# Nanobody design against an L,D-TPase catalytic domain-containing protein

The target is an L,D-TPase catalytic domain-containing protein from Alphaproteobacteria.

Target sequence: MLVPTAALAGVRAVIDLSEQEMTVYVNGWPRHTWPVSTGRPGYPTPTGSFQPIRLERKWFSRKYDWAPMPHSVFFRGGYAIHGTTEIRRLGHRASHGCVRLHPDNAATLFGLIERYGKANSRIVISR

Starting nanobody, numbered sequentially along the chain: QVQLVETGGGLVQTGGSLRLSCKASGRTSGISVMGWFRQAPGKERDFVAKIDWRDDSTTYADSVKGRFTISRDNASNMVYLLMNNLKPEDTAVYYCAAAQRLPAVYGRDGLKEYWGQGTQVTVSS

The predicted pose of the binder on its target:
């Protein structure tokens, strides 16, 4: 069993909007670096530091033609990190504001946040 | 394709000091963080300290704060762990670790992790 320090405990997903990339830290050590797709011009992804507010294993966006949002990690209102079938767009701004991941990577992040708890998780989005 | 080699372990009395060294060699472009972990017998490998390669920011486990200092030599890809005021509970195999950021492709993880073989630190009463 890992016993992390209080300052390092849990999951941190750090999204770099300029690089279109997420680094996932578990107990303070970087474990994953994944390409993302965030909001295109006119649909900015919020910046800041957020705690996950809701986890939905299956979700569909009413606003965008019931588009599937597998493994959704909501962090601010309707904004979520979730899986996408448009994997060729990863690494480029292509969403309506959500943070999109390869489906396997979305499932991995979702599972980590489930395991450590929303209260021990942070989502940090910066330019 | 990165090799990490630790040196500096040994036997030391309670209250003593040791300095561990780790040399990264091979294709080291893209290393973003280096650090130290330790593993006591029968326990899992625990985080000790890390240093970010871009801005030299450091992070320590609470159990070693104020006693251990991580540092690096910019020219040589060396990372050091200065361990002061050692206690019997610091007894462990100490492993150097590195994370290398590589270009990510669809679904592939762009982070590669490397470990040294470990060096024994034994703190006697």
């Amino acid at each position: 069993m890992l016993v992390p320090t209080a300052a390092l405990a849990g999951v941190r997903a750090v999204i770099d909007l300029s690089e279109q990339e997420m680094t996932v830290y578990v107990n303070g050590w970087p474990r994953h670096t994944w390409p993302v797709s965030t909001g295109r011009p006119g649909y900015p992804t919020p910046t800041g530091s957020f705690q996950p507010i809701r986890l939905e294993r299956k979700w569909f966006s009413r606003k965008y033609d019931w588009a599937p949002m597998p493994h959704s990690v909501f962090f601010r209102g309707g904004y979520a990190i979730h899986g996408t079938t448009e994997i060729r767009r990863l690494g480029h701004r292509a969403s309506h504001g959500c943070v999109r991941l390869h489906p396997d990577n979305a499932a991995t992040l979702f599972g980590l946040i489930e395991r450590y708890g929303k209260a021990n998780s942070r989502i940090v989005i910066s330019r | 394709q990165v090799q990490l080699v630790e040196t500096g372990g040994g036997l030391v009395q309670t209250g003593g000091s040791l300095r561990l060294s780790c040399k990264a060699s091979g294709r080291t472009s893209g290393i973003s963080v280096m650090g130290w972990f330790r593993q006591a017998p029968g326990k899992e490998r625990d985080f000790v300290a890390k240093i970010d390669w871009r801005d030299d920011s450091t992070t320590y486990a609470d159990s070693v704060k104020g006693r251990f200092t991580i540092s690096r030599d910019n020219a040589s890809n060396m990372v050091y762990l200065l361990m002061n005021n050692l206690k019997p509970e610091d007894t462990a195999v100490y492993y150097c670790a590195a994370a290398q950021r590589l270009p990510a492709v669809y679904g592939r993880d762009g982070l590669k992790e490397y470990w040294g073989q470990g060096t024994q630190v034994t703190v006697s009463s």

None of these binders has been made or tested, so every structure and binding effect described here is a prediction.

## CDR3 and the target strand around His32

The first step is Asp109Gly/Leu111Ala, in the binder's CDR3. Asp109 hydrogen-bonds to the target's His32 and Thr33 backbone and rests against His32 and Trp34, while Leu111 covers target residues Pro30 through Thr33. In the model, the pair appears to impair binding. Both small replacements only graze the strand. Binder Arg108 picks up the target's His102 and Asn105, and Ala99 reaches its Trp29, but this apparently cannot repay the lost bonding and cover. The starting design remains the parent.

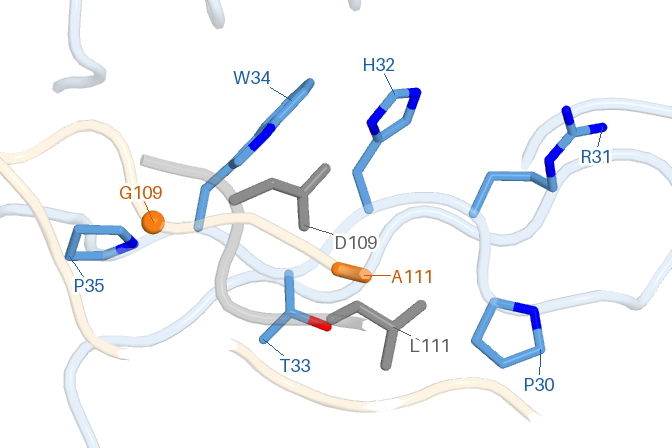
Asp109Gly/Leu111Ala beside target residues Pro30 to Pro35, with old side chains gray, new ones orange and the target blue. Each close-up shows one of several predicted models, with close polar atoms joined by dashes; the text goes by what most predictions agree on, which may be fewer bonds.

Tyr106Gly/Asp109Tyr removes a binder ring that lies against the target's Ile87 and Arg88, and puts a ring in place of the aspartate bonded to target His32. It leaves the nanobody a weaker predicted binder and is dropped. Gly106 merely brushes the target's His102, and Tyr109 its Trp34. Binder Gly110 also loses its backbone hydrogen bond to target Thr33, which suggests that the aspartate helps hold the neighboring backbone against the strand.

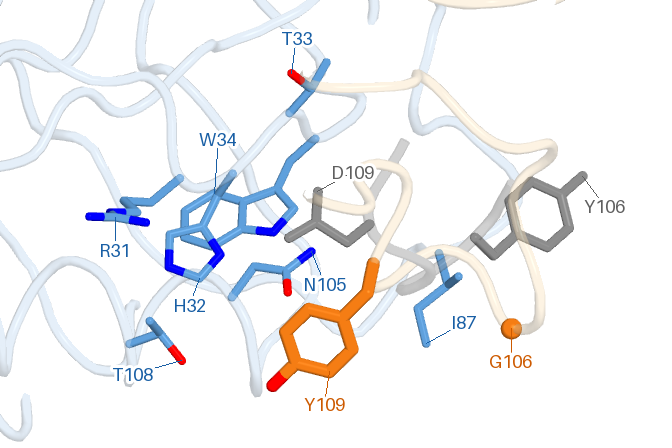
Tyr106Gly/Asp109Tyr with target residues Arg31 to Trp34, Ile87 and Asn105.

Asp109Pro/Gly110Gln replaces the same aspartate along with the glycine that pairs with the target's Thr33 backbone. Once these changes are introduced, the modelled interaction weakens greatly, and the parent stands. No reliable complex emerges. Proline has no backbone NH and restricts the shape of a loop, so it may disrupt the pairing, though glutamine could share the blame.

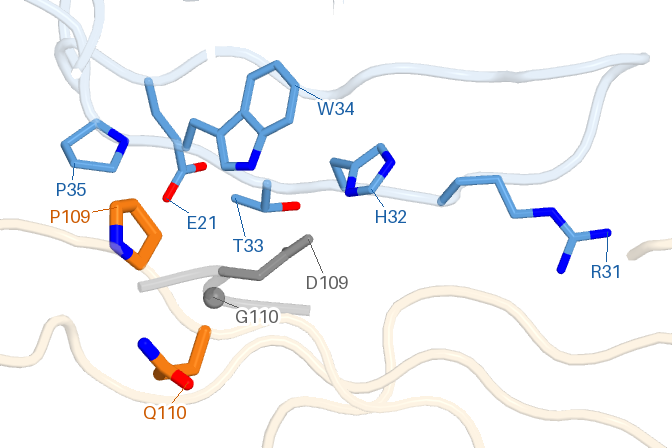
Asp109Pro/Gly110Gln laid onto the parent's pose, near target Glu21 and Arg31 to Pro35.

Leu111Ile/Glu113Thr alters the leucine over the target's Pro30 to Thr33 and a glutamate that forms a salt bridge with its Arg31. Against the target, this variant is predicted to perform far better than the parent, and it becomes the new parent. Ile111 keeps the target's Pro30, His32 and Thr33. Thr113 gives up the salt bridge but both hydrogen-bonds to and leans on target Trp29, which binder Ala99 now touches too. A closer fit around the tryptophan is the likely benefit. Both new residues are also beta-branched, which suits an extended backbone, and their contributions cannot be separated.

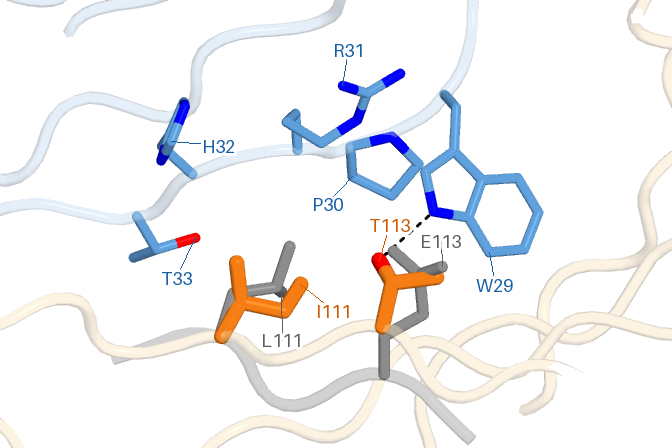
Leu111Ile/Glu113Thr against target residues Trp29 to Thr33.

Gly107Ser/Asp109Tyr changes a glycine whose backbone bonds to the target's Asn105, together with the aspartate at target His32. The calculations indicate that it strongly disfavors complex formation, so it is set aside. Ser107 loses that bond and only skims the target's Pro35, Ile87, Leu90 and His102. Tyr109 now lies against target Glu21, Thr33, Trp34 and Pro35, but without the aspartate's hydrogen bonds. Broad contact seems a poor substitute for well-placed polar groups here.

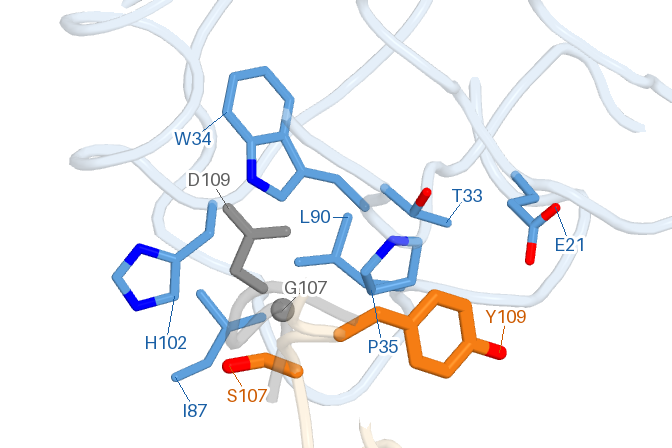
Gly107Ser/Asp109Tyr among target Glu21, Thr33 to Pro35, Ile87, Leu90 and His102.

## The Trp29 face and neighboring contacts

Val33Trp/Ile111Phe enlarges the binder's CDR1 valine, which touches target Trp29 and Pro30, and the isoleucine on target Pro30, His32 and Thr33. When binding is computed, the result is a large loss relative to the parent, which is kept. The model cannot place the binder with confidence. Both sites already sit against the target, so aromatic rings probably crowd one or both.

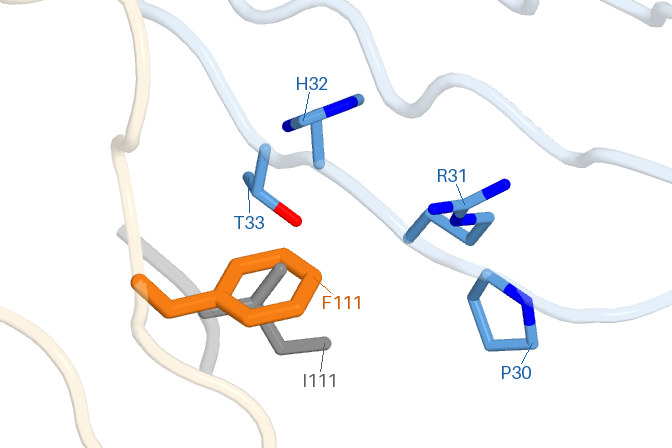
Ile111Phe beside target residues Pro30 to Thr33.

Thr59Tyr/Tyr106Phe involves a CDR2 threonine on the target's Leu8 and the CDR3 tyrosine on its Ile87 and Arg88. It appears to have essentially no effect on predicted binding and is not carried forward. Tyr59 still meets Leu8, and Phe106 keeps Ile87 but not Arg88. Unless the changes cancel out, neither extra bulk at 59 nor the hydroxyl at 106 matters much.

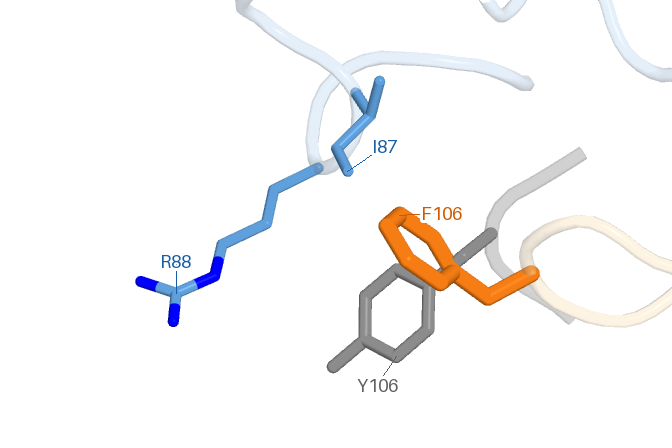
Tyr106Phe next to target Ile87 and Arg88.

Gly110Ile/Thr113Asp replaces the glycine paired with target Thr33 and the threonine on target Trp29. It leaves a much weaker binder in the model, and the parent is unchanged. No trustworthy pose is found. Aspartate lacks the methyl group that threonine can set against the indole ring, and a branched, nonpolar side chain may fit poorly at 110, but these reasons are conjecture.

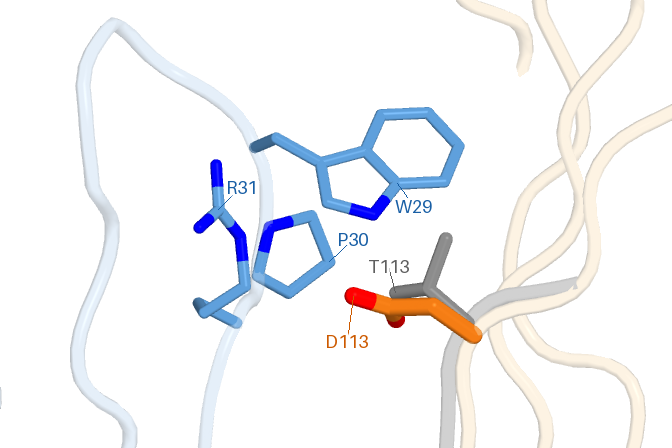
Thr113Asp laid onto the parent's pose, by target Trp29, Pro30 and Arg31.

Asp109Pro/Thr113Glu removes the aspartate bonded to target His32 and Thr33, and returns the threonine on target Trp29 to its original glutamate. With these changes in place, the predicted interaction weakens sharply, and both are discarded. The binder again has no dependable placement. The starting design docks with Glu113, so proline is the likelier cause of that.

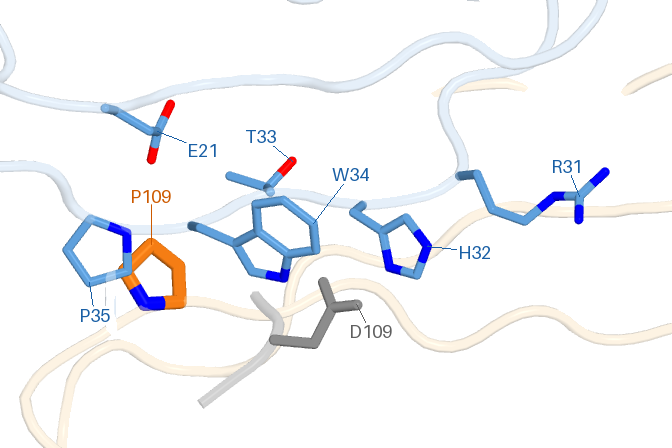
Asp109Pro laid onto the parent's pose, facing target Glu21 and Arg31 to Pro35.

Ala99Ile/Asp109Pro enlarges a CDR3 alanine touching the target's Trp29 and again replaces the aspartate at its His32. This variant is computed to perform far worse than the parent and is not kept. The nanobody adopts a different pose, with Ile99 against the target's Arg62, Asp65 and Trp66, and Pro109 making no lasting contact. Since the binder has moved, the step says little about how isoleucine would fit beside Trp29.

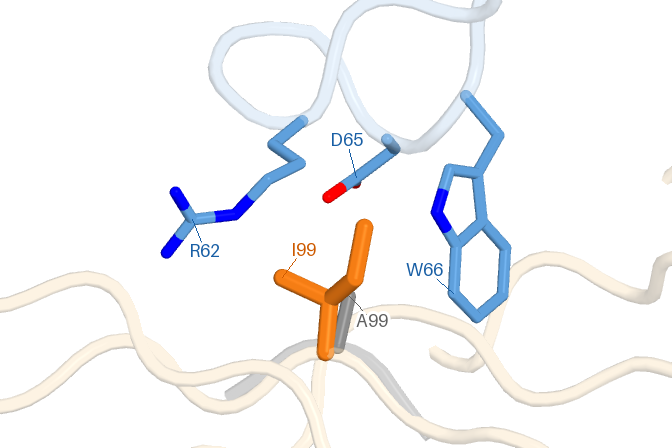
Ala99Ile with the old binder laid onto the new pose, near target Arg62, Asp65 and Trp66.

## CDR3 position 110 and the bases of the loops

Tyr106Gly/Gly110Arg removes the ring on target Ile87 and Arg88, and adds a side chain to the residue that meets target Thr33 through its backbone. The calculations indicate that it favors complex formation, and it becomes the parent. Arg110 preserves the backbone bond, lies along the target's Thr33 and Pro35, and forms a salt bridge with its Glu21. Gly106 only brushes Pro35. The arginine's reach and charge plausibly explain the gain, although the changes are not tested apart. The ring at 106 is evidently dispensable in this setting.

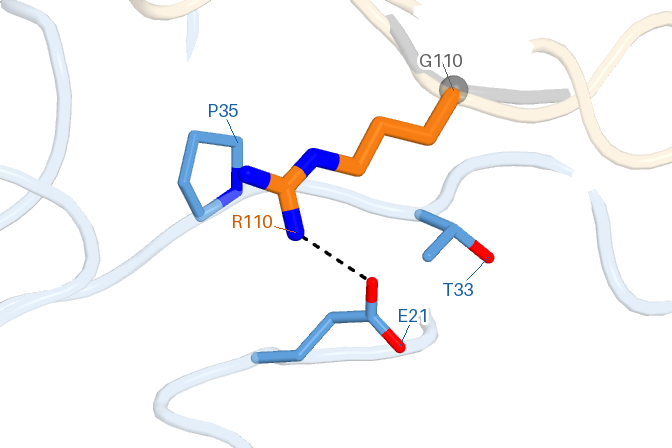
Gly110Arg with target Glu21, Thr33 and Pro35.

Ala98Leu/Asp109Pro changes a CDR3 alanine that only grazes target Trp29, along with the aspartate bonded to the target strand. Predicted binding shows a large loss relative to the parent, which stays. No credible pose results. Every variant with Pro109 has lost the original binding mode, so Leu98 cannot be judged from this step.

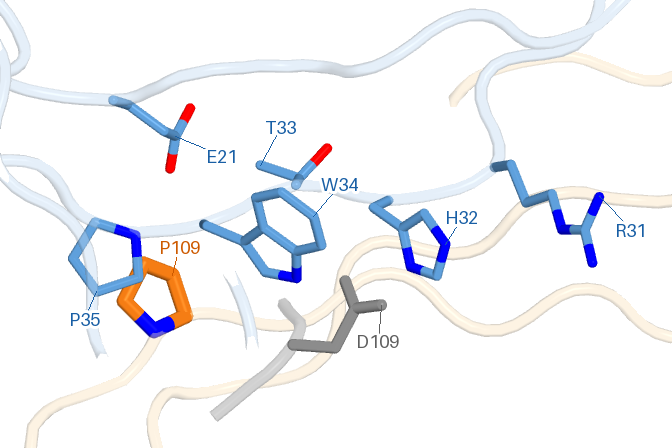
Asp109Pro laid onto the parent's pose, alongside target Glu21 and Arg31 to Pro35.

Arg110Asn/Ile111Leu swaps the arginine that reaches target Glu21 and the isoleucine on target Pro30, His32 and Thr33. The pair appears to impair modelled binding and is dropped. Asn110 keeps the backbone bond and the contact with Thr33, but loses Glu21 and Pro35. Leu111 retains the isoleucine's contacts and adds target Arg31, so the shorter, neutral side chain at 110 is the more likely cost.

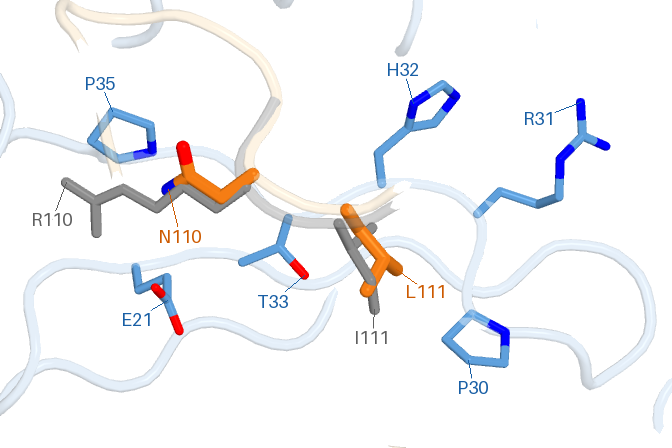
Arg110Asn/Ile111Leu with target Glu21, Pro30 to Thr33 and Pro35.

Gly35Leu/Arg110His changes a binder CDR1 glycine that sits just at the edge of target Trp29, and the arginine paired with target Glu21. It leaves the nanobody a far weaker predicted binder, and the parent holds. The complex cannot be modelled with confidence. Leucine may take up room that the tryptophan needs, while histidine is shorter than arginine and mostly uncharged at neutral pH.

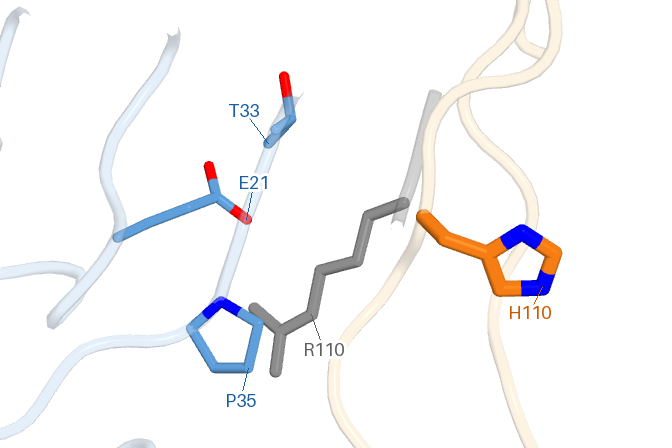
Arg110His laid onto the parent's pose, near target Glu21, Thr33 and Pro35.

## Around Trp29, Pro30 and the adjoining strand

Ala99Val/Arg108Gln alters the alanine on target Trp29 and an arginine that lightly touches target Thr33 and Pro35. Once it is introduced, the computed interaction strengthens, and this variant takes over as parent. Val99 contacts the target's Pro30 as well as Trp29, while Gln108 stays as peripheral as the arginine was. Binder Phe47 also comes back into contact with Trp29, and Ile111 reaches target Arg31. Modest hydrophobic filling by valine is the simplest explanation, though removing the charge at 108 may contribute.

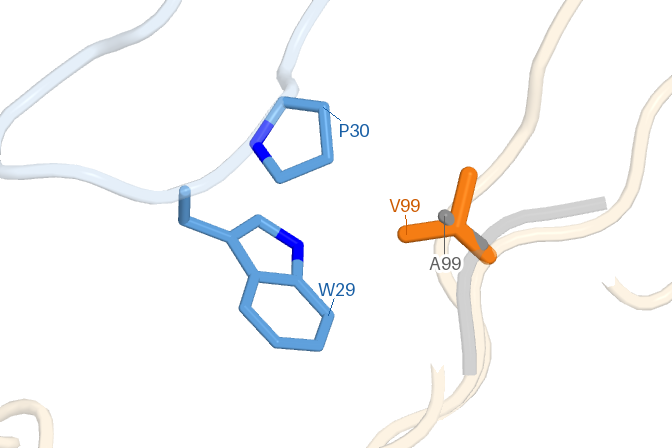
Ala99Val against target Trp29 and Pro30.

Lys50Arg/Ile111Phe replaces a CDR2 lysine that hydrogen-bonds to the target's Gly28 backbone and lies against its Trp29, plus the isoleucine covering target Pro30 to Thr33. The variant is predicted to perform far worse than the parent and is set aside. It yields no reliable pose, like the earlier Phe111 variant. That recurrence suggests the ring is too bulky for the strand, although arginine's broader tip may also fit badly.

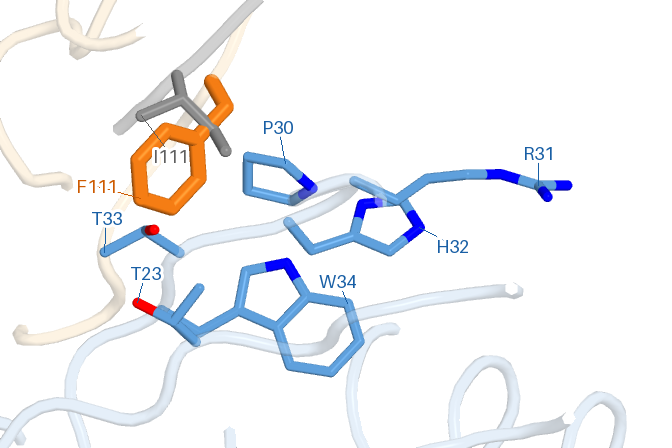
Ile111Phe laid onto the parent's pose, by target Thr23 and Pro30 to Trp34.

Asp109Asn/Thr113Tyr neutralizes the aspartate at target His32 and puts a ring in place of the threonine on target Trp29. The calculations indicate that it strongly disfavors complex formation, so the parent is retained. With no dependable structure, the cause is open. Asparagine turns one hydrogen-bond acceptor into a donor, and tyrosine may be too large to sit beside the tryptophan.

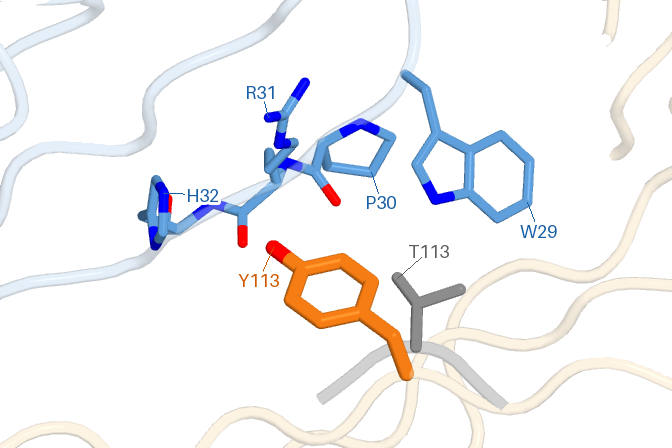
Thr113Tyr laid onto the parent's pose, next to target Trp29 to His32.

Arg110Gln/Ile111Leu again replaces the arginine on target Glu21, Thr33 and Pro35, and the isoleucine on target Pro30 to Thr33. The computed result for binding is a large loss relative to the parent, and the changes are dropped. Gln110 holds Thr33 and its backbone bond but loses Glu21 and Pro35. Leu111 misses target Arg31, and binder Lys50 loses its bond to target Gly28. As with asparagine, a neutral amide seems unable to stand in for arginine.

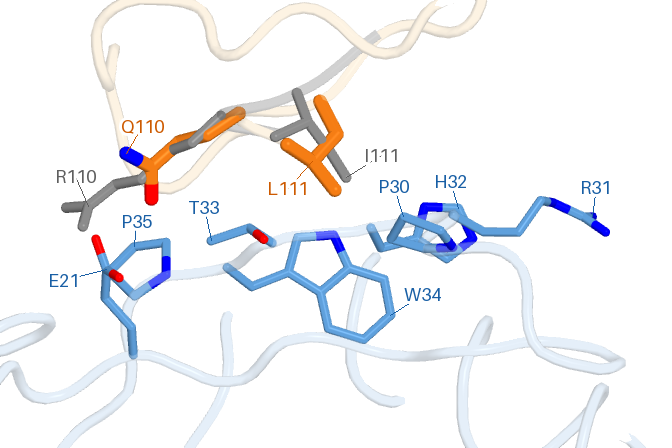
Arg110Gln/Ile111Leu with target Glu21 and Pro30 to Pro35.

## The resulting interface

The best design carries Ala99Val/Tyr106Gly/Arg108Gln/Gly110Arg/Leu111Ile/Glu113Thr. It is predicted to bind far better than the starting nanobody, with a confidently modelled interface.

Final sequence: QVQLVETGGGLVQTGGSLRLSCKASGRTSGISVMGWFRQAPGKERDFVAKIDWRDDSTTYADSVKGRFTISRDNASNMVYLLMNNLKPEDTAVYYCAAVQRLPAVGGQDRIKTYWGQGTQVTVSS

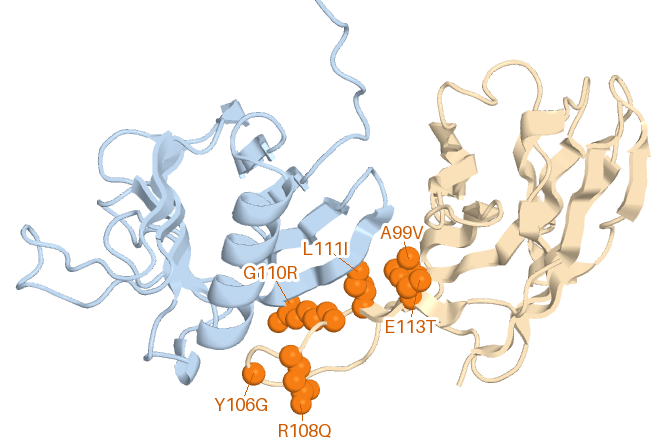
The whole final complex, with the target pale blue, the binder pale orange and side chains that differ from the start as orange spheres.

The predictions favor a binder that surrounds the target's Trp29 closely. Binder Val33, Phe37, Phe47, Lys50, Ala97, Val99 and Thr113 all touch it, with Lys50 also bonding to the target's Gly28 backbone. The favored additions here are compact: valine at 99, and threonine at 113 to combine packing with a hydrogen bond.

Along the target's Pro30 to Pro35, the predictions favor Asp109 for hydrogen bonds to His32 and the Thr33 backbone, and an aliphatic residue at 111, with isoleucine in the best design. Position 110 should keep its backbone pairing with Thr33, preferably as an arginine that joins binder Arg101 at the target's Glu21. Binder Gly107, whose backbone bonds to target Asn105, is also worth keeping, while positions 59, 106 and 108 look more permissive.

The predictions argue against replacing Asp109, especially with proline, against phenylalanine or alanine at 111, and against trading Arg110 for a neutral side chain. Bulky residues at binder positions 33, 35 and 113, and acidic ones at 113, also look unfavorable. Every change was made as part of a pair, so the patterns that recur at 109, 110 and 111 are the best supported.